Sequence changes in a nanobody directed at a Bacteroidales cupin-domain protein: a note on predicted effects

The target is a WbuC cupin fold metalloprotein from Bacteroidales; the sequence shown may be one domain of it. The site poses a mixed chemical problem. Greasy side chains lie close to both basic and acidic ones, and loops containing glycine and proline expose backbone that can hydrogen-bond. A binder has to cover the nonpolar surface without leaving charges or polar groups unsatisfied.

The binder is a nanobody, a single antibody domain that makes contact through three loops (CDR1 to CDR3) and some framework residues. Both chains are numbered sequentially from the first residue shown, not by an antibody scheme.

Structures and outcomes here are computed, not measured: each reported effect reflects how favorably a structure prediction model scores the interface. Whether any of these designs binds in reality is unknown.

Target sequence: MKLDKQLFDLVAKLAAESPRLRMNYDLRDSEEEDGQRMLNVLLPGTKSAIHRHTDTSEVVVCIYGSAIERFYDDEGKETEMVVMTAGSKCPGVVVEQGRYHSLEATNETGVIFEAKAHKYHPIKTEDVLDK

Starting nanobody sequence: QVQLQESGGGLVQAGGSLRLSCAVSGSTVSKYNVGWYRQAPGKQREFVASIAFFGSTYYRDSVKGRFTISRDNAKNTVYLQMNSLKPEDTAVYYCNAHDPALDVGPGRGEYWGQGTQVTVSS

Modelled complex:
């Protein structure tokens, strides 16, 4: 299976129908696989809550368009902002274990590849910073 | 608390027009991605149109060119202008507001209105 524009456009159509304006595409062999590997297609208007993953780090690489990772201290103050652009000097980031961050789209569709040693679990209330 | 109130539905002849309103109370509409969804009897709820918090718009293919979504920040309201209405547009129309700051997973940070009926007669 190719990770190509035809796939990205299919997933983007599903993203447009979601209130979240984004859609994951699971690349694992099964849901039983403990590691996480997926595409995340982000339409303009996509933004996540500020949250952390306390179990393992996460690798995020933009493979089409661009996307933004923002990092925060424990009080919710932004400490770093990274624009990840496919084919640029900085296409991706590593989100260290326990680091507060958020993901958001730019004004264009972005496609990111996400990998994590442990699969996604529902984020606990204590791991979300309220605004 | 955030509440959504739909209005503007009714009975209209095919080829006619209606404007639906989604009035937001308890918060500022520009913080949300706001969308319209519809459900006909015996069918699943389906996406119609949405406007992102910074202004981008999205449409279901079958309504593109006939429906226009817009936002009036001064009135704290999102509108759906529906032109060239067809009997197949008959449904209850629901407004959804999605708060990105509360989105930790699907269905999180969402508010729904009670719906407004649109009936298009031939």
């Amino acid at each position: 299976m190719k990770l190509d524009k035809q796939l990205f456009d299919l997933v983007a159509k599903l993203a447009a129908e979601s209130p979240r304006l984004r859609m994951n595409y699971d690349l694992r062999d099964s849901e039983e696989e403990d590691g996480q590997r997926m595409l995340n297609v982000l339409l303009p208007g996509t933004k996540s809550a500020i949250h952390r993953h306390t179990d393992t780090s996460e690798v995020v690489v933009c493979i089409y368009g661009s996307a933004i990772e923002r990092f925060y201290d424990d009080e919710g103050k932004e400490t770093e902002m990274v624009v990840m652009t496919a084919g640029s000097k900085c296409p991706g980031v590593v989100v260290e274990q326990g680091r507060y961050h958020s993901l958001e789209a730019t004004n264009e569709t972005g496609v990111i590849f996400e990998a994590k040693a442990h699969k996604y679990h529902p984020i606990k209330t204590e791991d979300v910073l309220d605004k | 608390q955030v509440q959504l109130q739909e209005s503007g539905g009714g009975l209209v002849q095919a080829g006619g027009s209606l404007r639906l309103s989604c009035a937001v109370s308890g918060s500022t509409v520009s913080k949300y991605n706001v969308g319209w969804y519809r459900q006909a009897p015996g069918k699943q709820r389906e996406f119609v149109a949405s406007i992102a918090f910074f202004g981008s718009t999205y449409y279901r293919d079958s309504v593109k060119g006939r429906f226009t979504i817009s936002r009036d920040n001064a009135k704290n309201t999102v509108y759906l202008q529906m032109n060239s209405l067809k009997p197949e547009d008959t449904a209850v129309y629901y407004c959804n507001a999605h708060d990105p700051a509360l989105d930790v997973g699907p269905g999180r940070g969402e508010y729904w209105g009670q719906g407004t009926q649109v009936t298009v007669s031939s």

In the starting model, CDR1 and CDR2 of the nanobody cover target residues L21, L43, P44 and G45, while CDR3 runs along P19, R20, R22 and A49. Framework residue D61 of the nanobody forms a salt bridge with target K13. This sequence is the first parent sequence.

Candidate 1. The swap is N96T, in CDR3, and predicted affinity is essentially unchanged. N96 of the binder rests against target P19, whereas T96 makes no lasting contact with the target. The N96 contact therefore seems to contribute little. The parent sequence stays as it was.

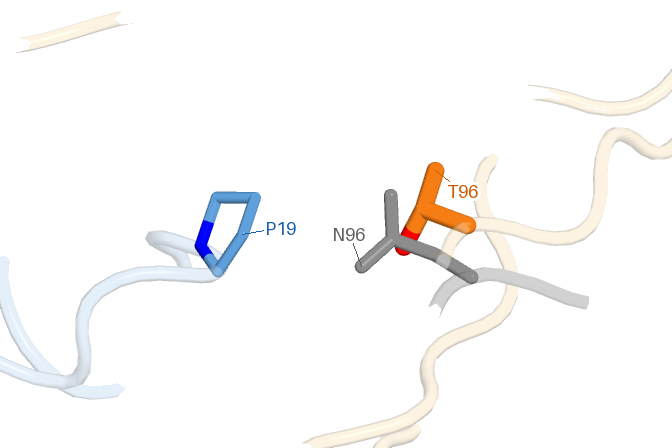
Close-up of N96T, with the old side chain in gray, the new one in orange and target residue P19 in blue. Dashes in these pictures mark polar contacts in a single prediction; the text goes by what most predictions agree on, which may be fewer bonds.

Candidate 2. With L102Y, in CDR3, predicted affinity falls sharply. L102 only grazes target A49, and with Y102 the model no longer places the complex reliably, so no new contacts can be read. The old contact is too slight to explain so large a drop; the greater bulk of tyrosine may be poorly tolerated. The swap is dropped.

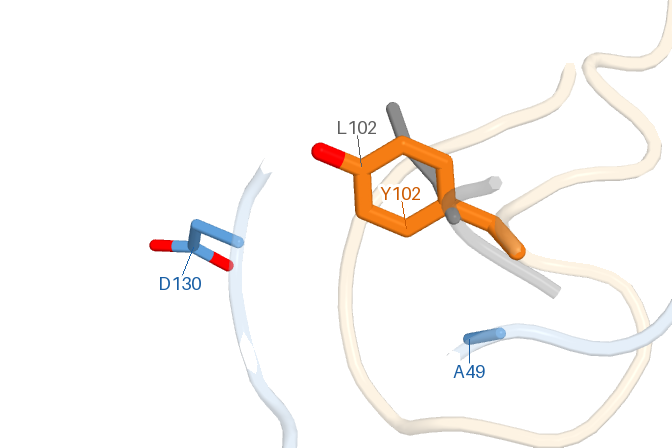
Close-up of L102Y, the variant laid onto the earlier design's pose, with target residues A49 and D130.

Candidate 3. Two swaps are made together, F54P in CDR2 and D103N in CDR3, and the result is a far poorer predicted binder. F54 covers target P44 and G45. D103 forms salt bridges with R20 and R22, and its backbone pairs with that of A49. The pose becomes unreliable. Proline removes an aromatic ring and asparagine removes a negative charge, but this candidate cannot say which loss matters more. Neither swap is kept.

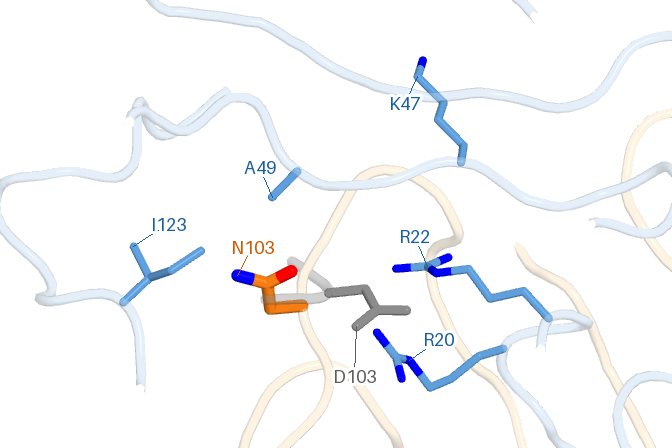
Close-up of D103N, the variant laid onto the earlier design's pose, with target residues R20, R22, K47, A49 and I123.

Candidate 4. H98G, in CDR3, underperforms the parent sequence in silico by a wide margin. The H98 side chain hydrogen-bonds to the backbone of target P19 and lies against P19 and R20. Glycine has no side chain to do either, which probably accounts for much of the loss, although the model gives no dependable pose to confirm it. H98 remains.

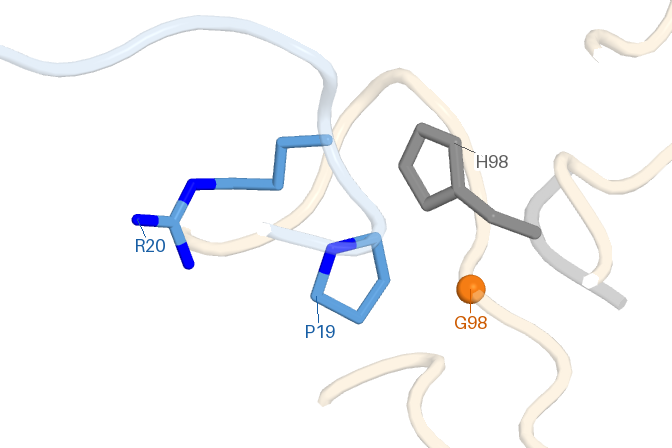
Close-up of H98G, with target residues P19 and R20.

Candidate 5. Y58V, in CDR2, brings a large decrease in predicted affinity. Y58 covers target A16, L21 and L43, and its side chain hydrogen-bonds to the backbone of P44. Valine is smaller and wholly nonpolar, so it likely gives up both reach and the hydrogen bond; the variant's own placement is too uncertain to show what replaces them. Y58 is retained.

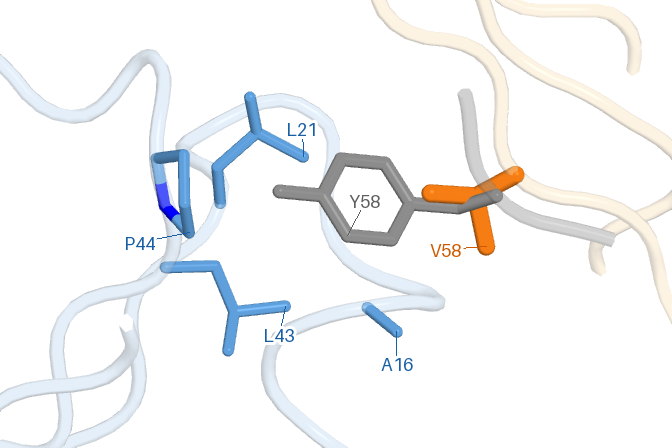
Close-up of Y58V, with target residues A16, L21, L43 and P44.

Candidate 6. The swap D103W, in CDR3, makes a much poorer predicted binder. It replaces the acid that pairs with target R20 and R22 by a large, uncharged aromatic. Losing the negative charge beside two arginines is a likely cause, but the complex is not modelled confidently enough to trace new contacts. The parent sequence is unchanged.

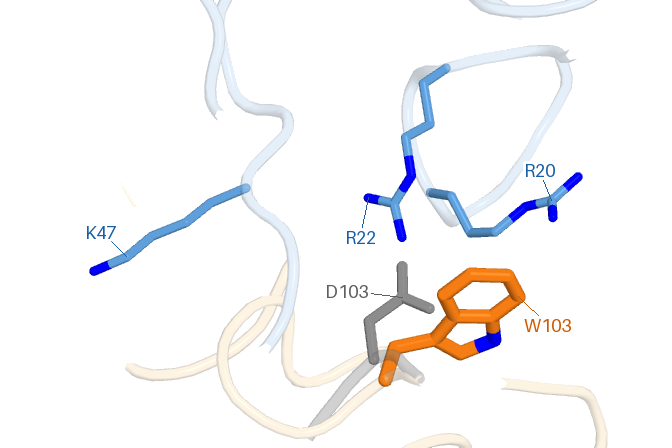
Close-up of D103W, with target residues R20, R22 and K47.

Candidate 7. S56P, in CDR2, outperforms the parent sequence in silico. The contacts hardly explain it, since both S56 and P56 make only glancing contact with target P44. Proline restricts the backbone, so a steadier loop is one possible reason. S56P is carried forward into a new parent sequence.

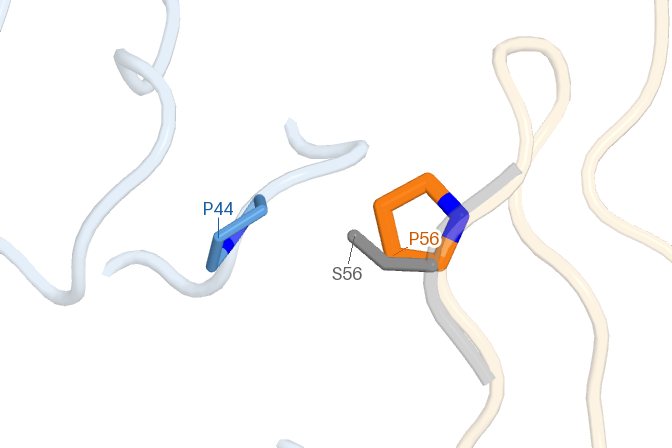
Close-up of S56P, with target residue P44.

Candidate 8. F53Y, also in CDR2, raises predicted affinity over the parent sequence that carries S56P. The ring lies against target G45 before and after. The swap adds only a hydroxyl group, so the gain may come from added polarity, though no new contact shows it. F53Y joins S56P in the parent sequence.

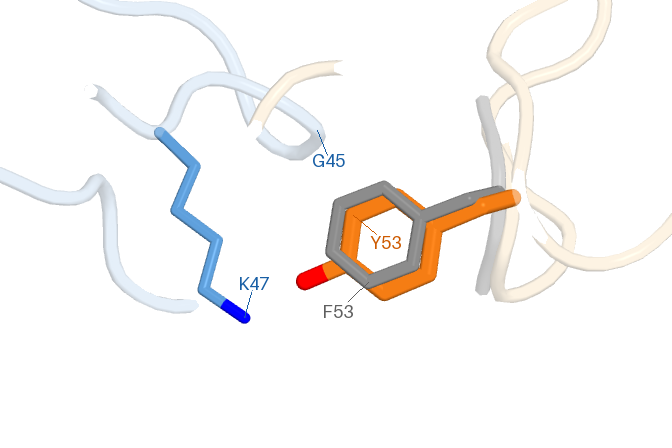
Close-up of F53Y, with target residues G45 and K47.

Candidate 9. A101V, in CDR3, is a poorer predicted binder than the parent sequence. A101 lightly touches target S48 and A49; V101 touches these and K47 just as lightly. Meanwhile the neighboring binder residue V104 loses its contact with I123. The extra bulk may disturb the loop slightly. A101 is kept.

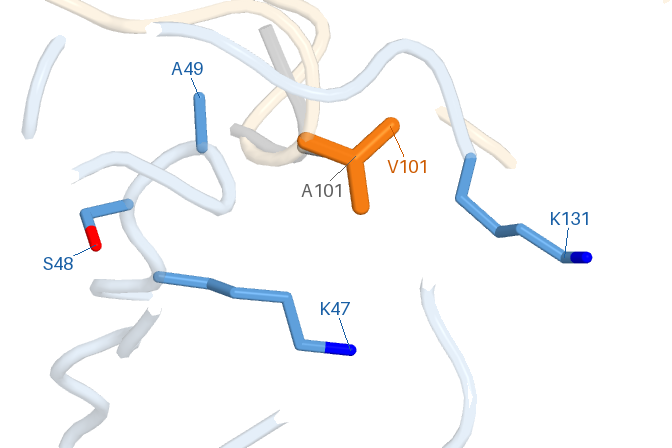
Close-up of A101V, with target residues K47, S48, A49 and K131.

Candidate 10. With D103Y, in CDR3, predicted affinity drops steeply. The salt bridges to target R20 and R22 disappear, as does the backbone pairing with A49. Y103 turns instead to I123 and V128, where V104 no longer makes contact, and P106 leaves R20. A new salt bridge from binder R108 to target D130 does not make up the difference. As with the other uncharged residues at 103, leaving two arginines without their acid is the likeliest cause. The swap is rejected.

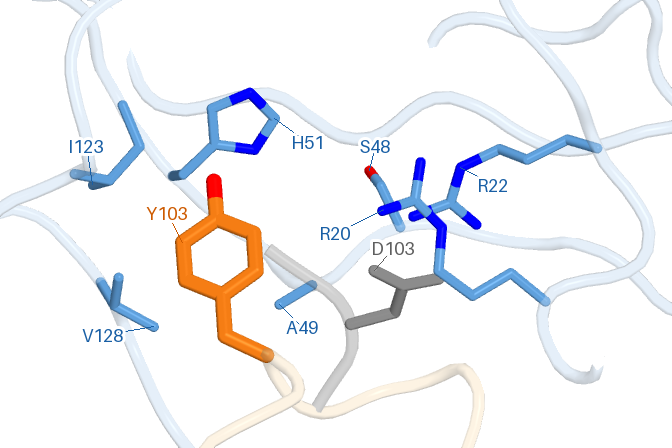
Close-up of D103Y, with target residues R20, R22, S48, A49, H51, I123 and V128.

Candidate 11. P56A, in CDR2, lowers predicted affinity. Proline's faint contact with target P44 vanishes, while binder P100 gains a backbone-to-backbone hydrogen bond with A49. So small a lost contact is a weak explanation; as alanine is more flexible than proline, the result is at least compatible with a benefit from a stiffer loop. P56 stays in the parent sequence.

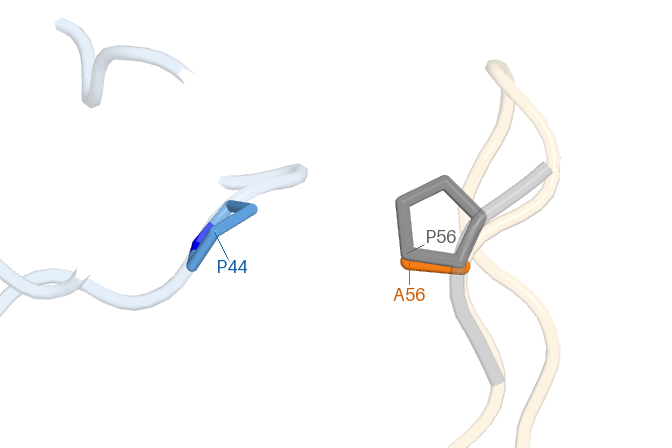
Close-up of P56A, with target residue P44.

Candidate 12. Two CDR3 swaps are combined, N96T and G105W, and together they make a better predicted binder. T96 again has no lasting contact. G105 barely reaches target R20, but W105 covers I123. Elsewhere, Y37 now lies against E17, Y53 reaches K47, and the D103 backbone hydrogen-bonds to R22. Because N96T alone was neutral in the starting sequence, the large nonpolar surface of W105 is the likelier source of the gain, though G105W is not tested alone. Both swaps enter the parent sequence.

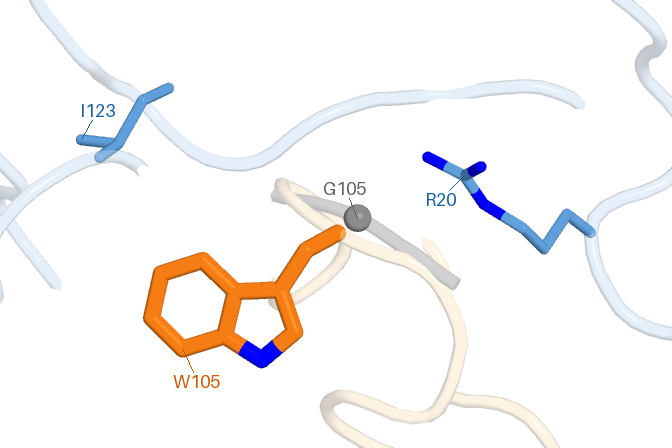
Close-up of G105W, with target residues R20 and I123.

Candidate 13. Y58I, in CDR2, is a poorer predicted binder. I58 keeps contact with target L43 but loses A16, L21 and the hydrogen bond to the P44 backbone. The D61 salt bridge with K13 also breaks, and a new one between binder R60 and target E17 does not compensate. Isoleucine is greasy enough for L43 but lacks tyrosine's size and hydroxyl group, a plausible reason for the drop. Y58 stays.

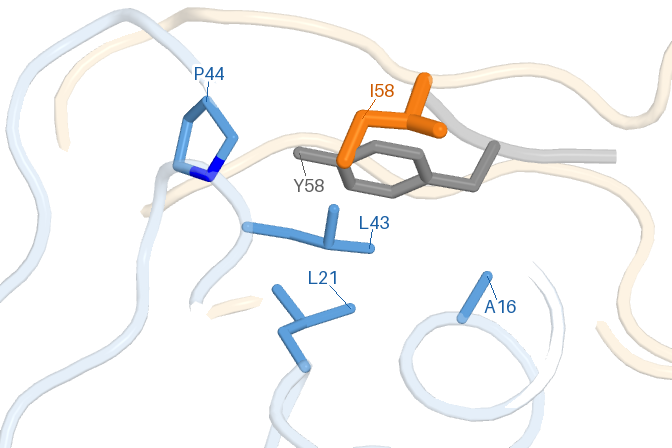
Close-up of Y58I, with target residues A16, L21, L43 and P44.

Candidate 14. A101I, in CDR3, causes a severe fall in predicted affinity. I101 makes firmer contact with target A49 than A101 does, yet Y37 loses E17 and the D103 backbone loses its hydrogen bond to R22. More local contact evidently does not help here; the larger side chain may push neighboring parts out of place. A101 is again retained.

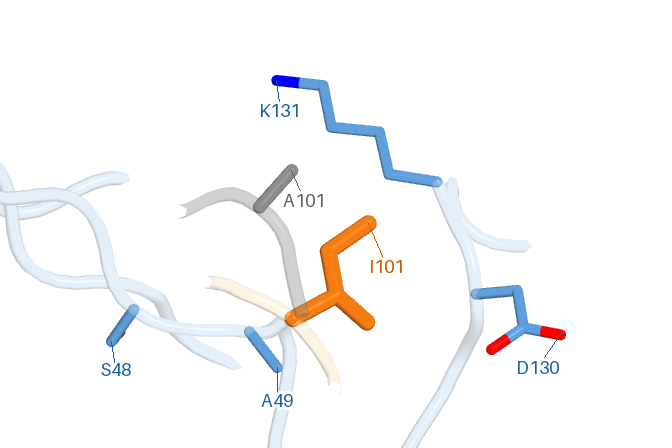
Close-up of A101I, with target residues S48, A49, D130 and K131.

Candidate 15. N33F in CDR1 is paired with Y53F in CDR2, which undoes the earlier F53Y, and the pair underperforms heavily in silico. N33 touches target L21 and its side chain hydrogen-bonds to the G45 backbone; Y53 lies against G45 and K47. Phenylalanine cannot make that hydrogen bond, which may contribute, but the pose is unreliable and the two effects cannot be separated. Both original residues stay.

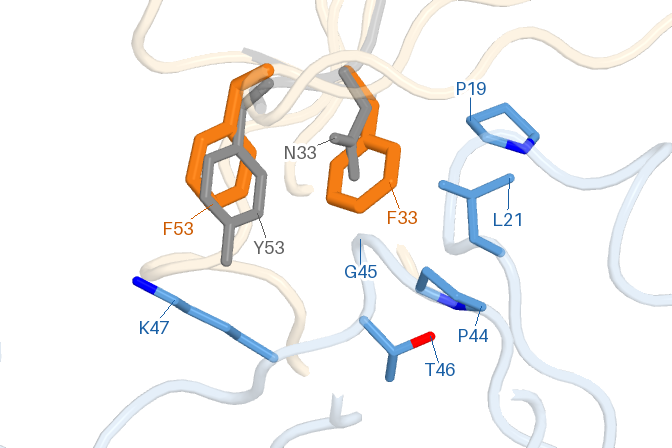
Close-up of N33F and Y53F, the variant laid onto the earlier design's pose, with target residues P19, L21, P44, G45, T46 and K47.

Candidate 16. N33R, in CDR1, sharply decreases predicted affinity. Here position 33 changes alone. A long, positively charged side chain takes the place of a compact neutral one beside L21 and G45, and is probably too large or too charged for the spot. No trustworthy pose emerges to show where it goes. N33 is kept.

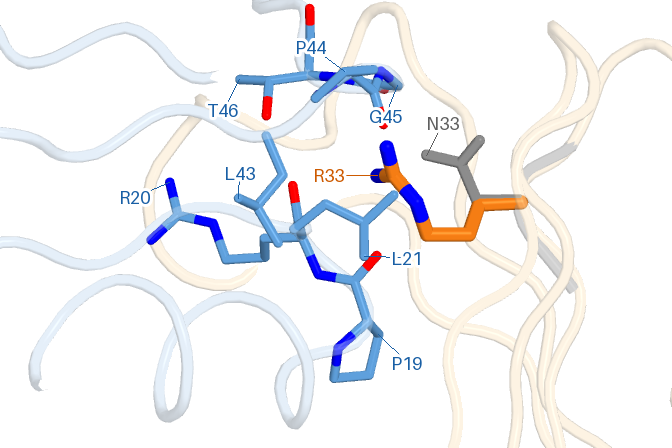
Close-up of N33R, the variant laid onto the earlier design's pose, with target residues P19, R20, L21, L43, P44, G45 and T46.

Candidate 17. S50H in CDR2 and R108Y in CDR3 are made together, and predicted affinity decreases. H50 gains much: a hydrogen bond to the backbone of target A16 and contact with E17, S18 and L21, where S50 made only light contact. Y108, however, loses the salt bridge to D130, and W105 shifts from I123 to H121 and P122. The lost charge pair may outweigh the gains, but the swaps are not separated. Neither is adopted.

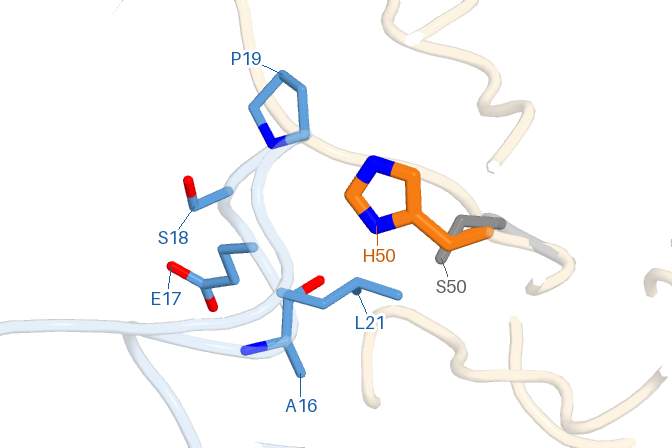
Close-up of S50H, with target residues A16, E17, S18, P19 and L21.

Candidate 18. Y58R, in CDR2, is a far poorer predicted binder. R58 still touches target L43, but contact with A16 and L21 goes, along with the hydrogen bond to the P44 backbone. F47 leaves A16, Y53 leaves K47, and D61 no longer pairs with K13. Arginine has length but no aromatic ring, and its charge suits a greasy patch poorly. Y58 remains.

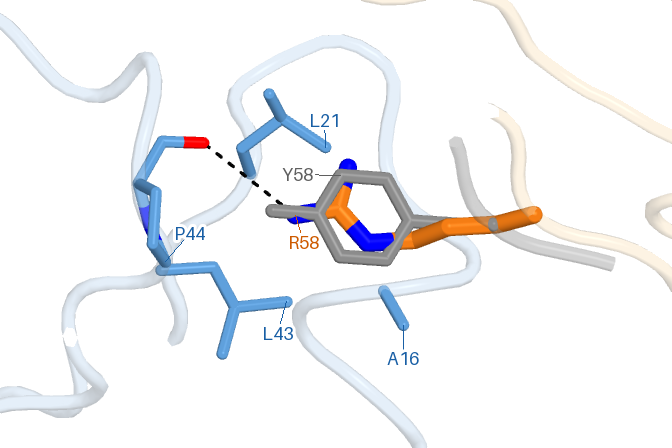
Close-up of Y58R, with target residues A16, L21, L43 and P44.

The best design overall is therefore the parent sequence established by candidate 12, which carries S56P, F53Y, N96T and G105W. It is a far better predicted binder than the starting nanobody.

Final nanobody sequence: QVQLQESGGGLVQAGGSLRLSCAVSGSTVSKYNVGWYRQAPGKQREFVASIAYFGPTYYRDSVKGRFTISRDNAKNTVYLQMNSLKPEDTAVYYCTAHDPALDVWPGRGEYWGQGTQVTVSS

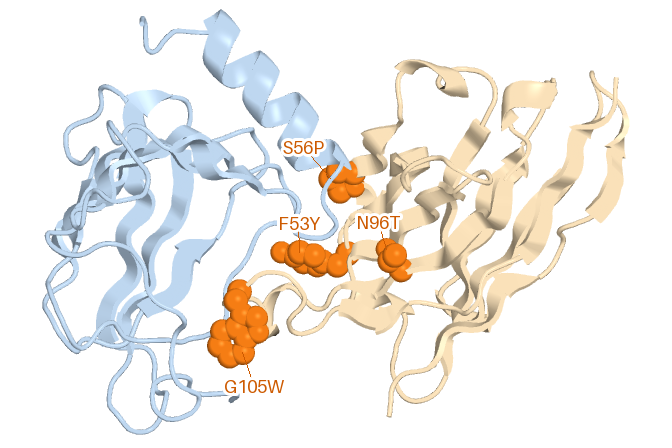
The whole final complex, with the target in pale blue, the binder in pale orange and the side chains that differ from the start as orange spheres.

What this target wants from a binder, as far as the predictions go, is an acid facing R20 and R22, an aromatic with a hydroxyl group over A16, L21 and L43, and close-fitting loops around them. At binder position 103 they favor aspartate; tryptophan and tyrosine each fare much worse, as does asparagine when paired with F54P. At position 58 they favor tyrosine over valine, isoleucine and arginine. H98 appears important beside P19 and R20, though only glycine is tried in its place. N33 suits the spot near L21 and G45 better than arginine, and probably better than phenylalanine, which is tested only alongside Y53F.

In CDR2, proline at 56 is favored over serine and alanine, and tyrosine at 53 over phenylalanine, for reasons the contacts leave open. A tryptophan at 105, reaching I123, looks useful, although it arrives together with N96T. Position 96 itself seems tolerant. The predictions advise against enlarging A101 or replacing L102 with tyrosine, and against removing charge from D103. Giving up the R108 pairing with D130 also looks risky, but that rests on a paired change. Extra contact at one residue is no guarantee of a better predicted interface if it costs contacts elsewhere.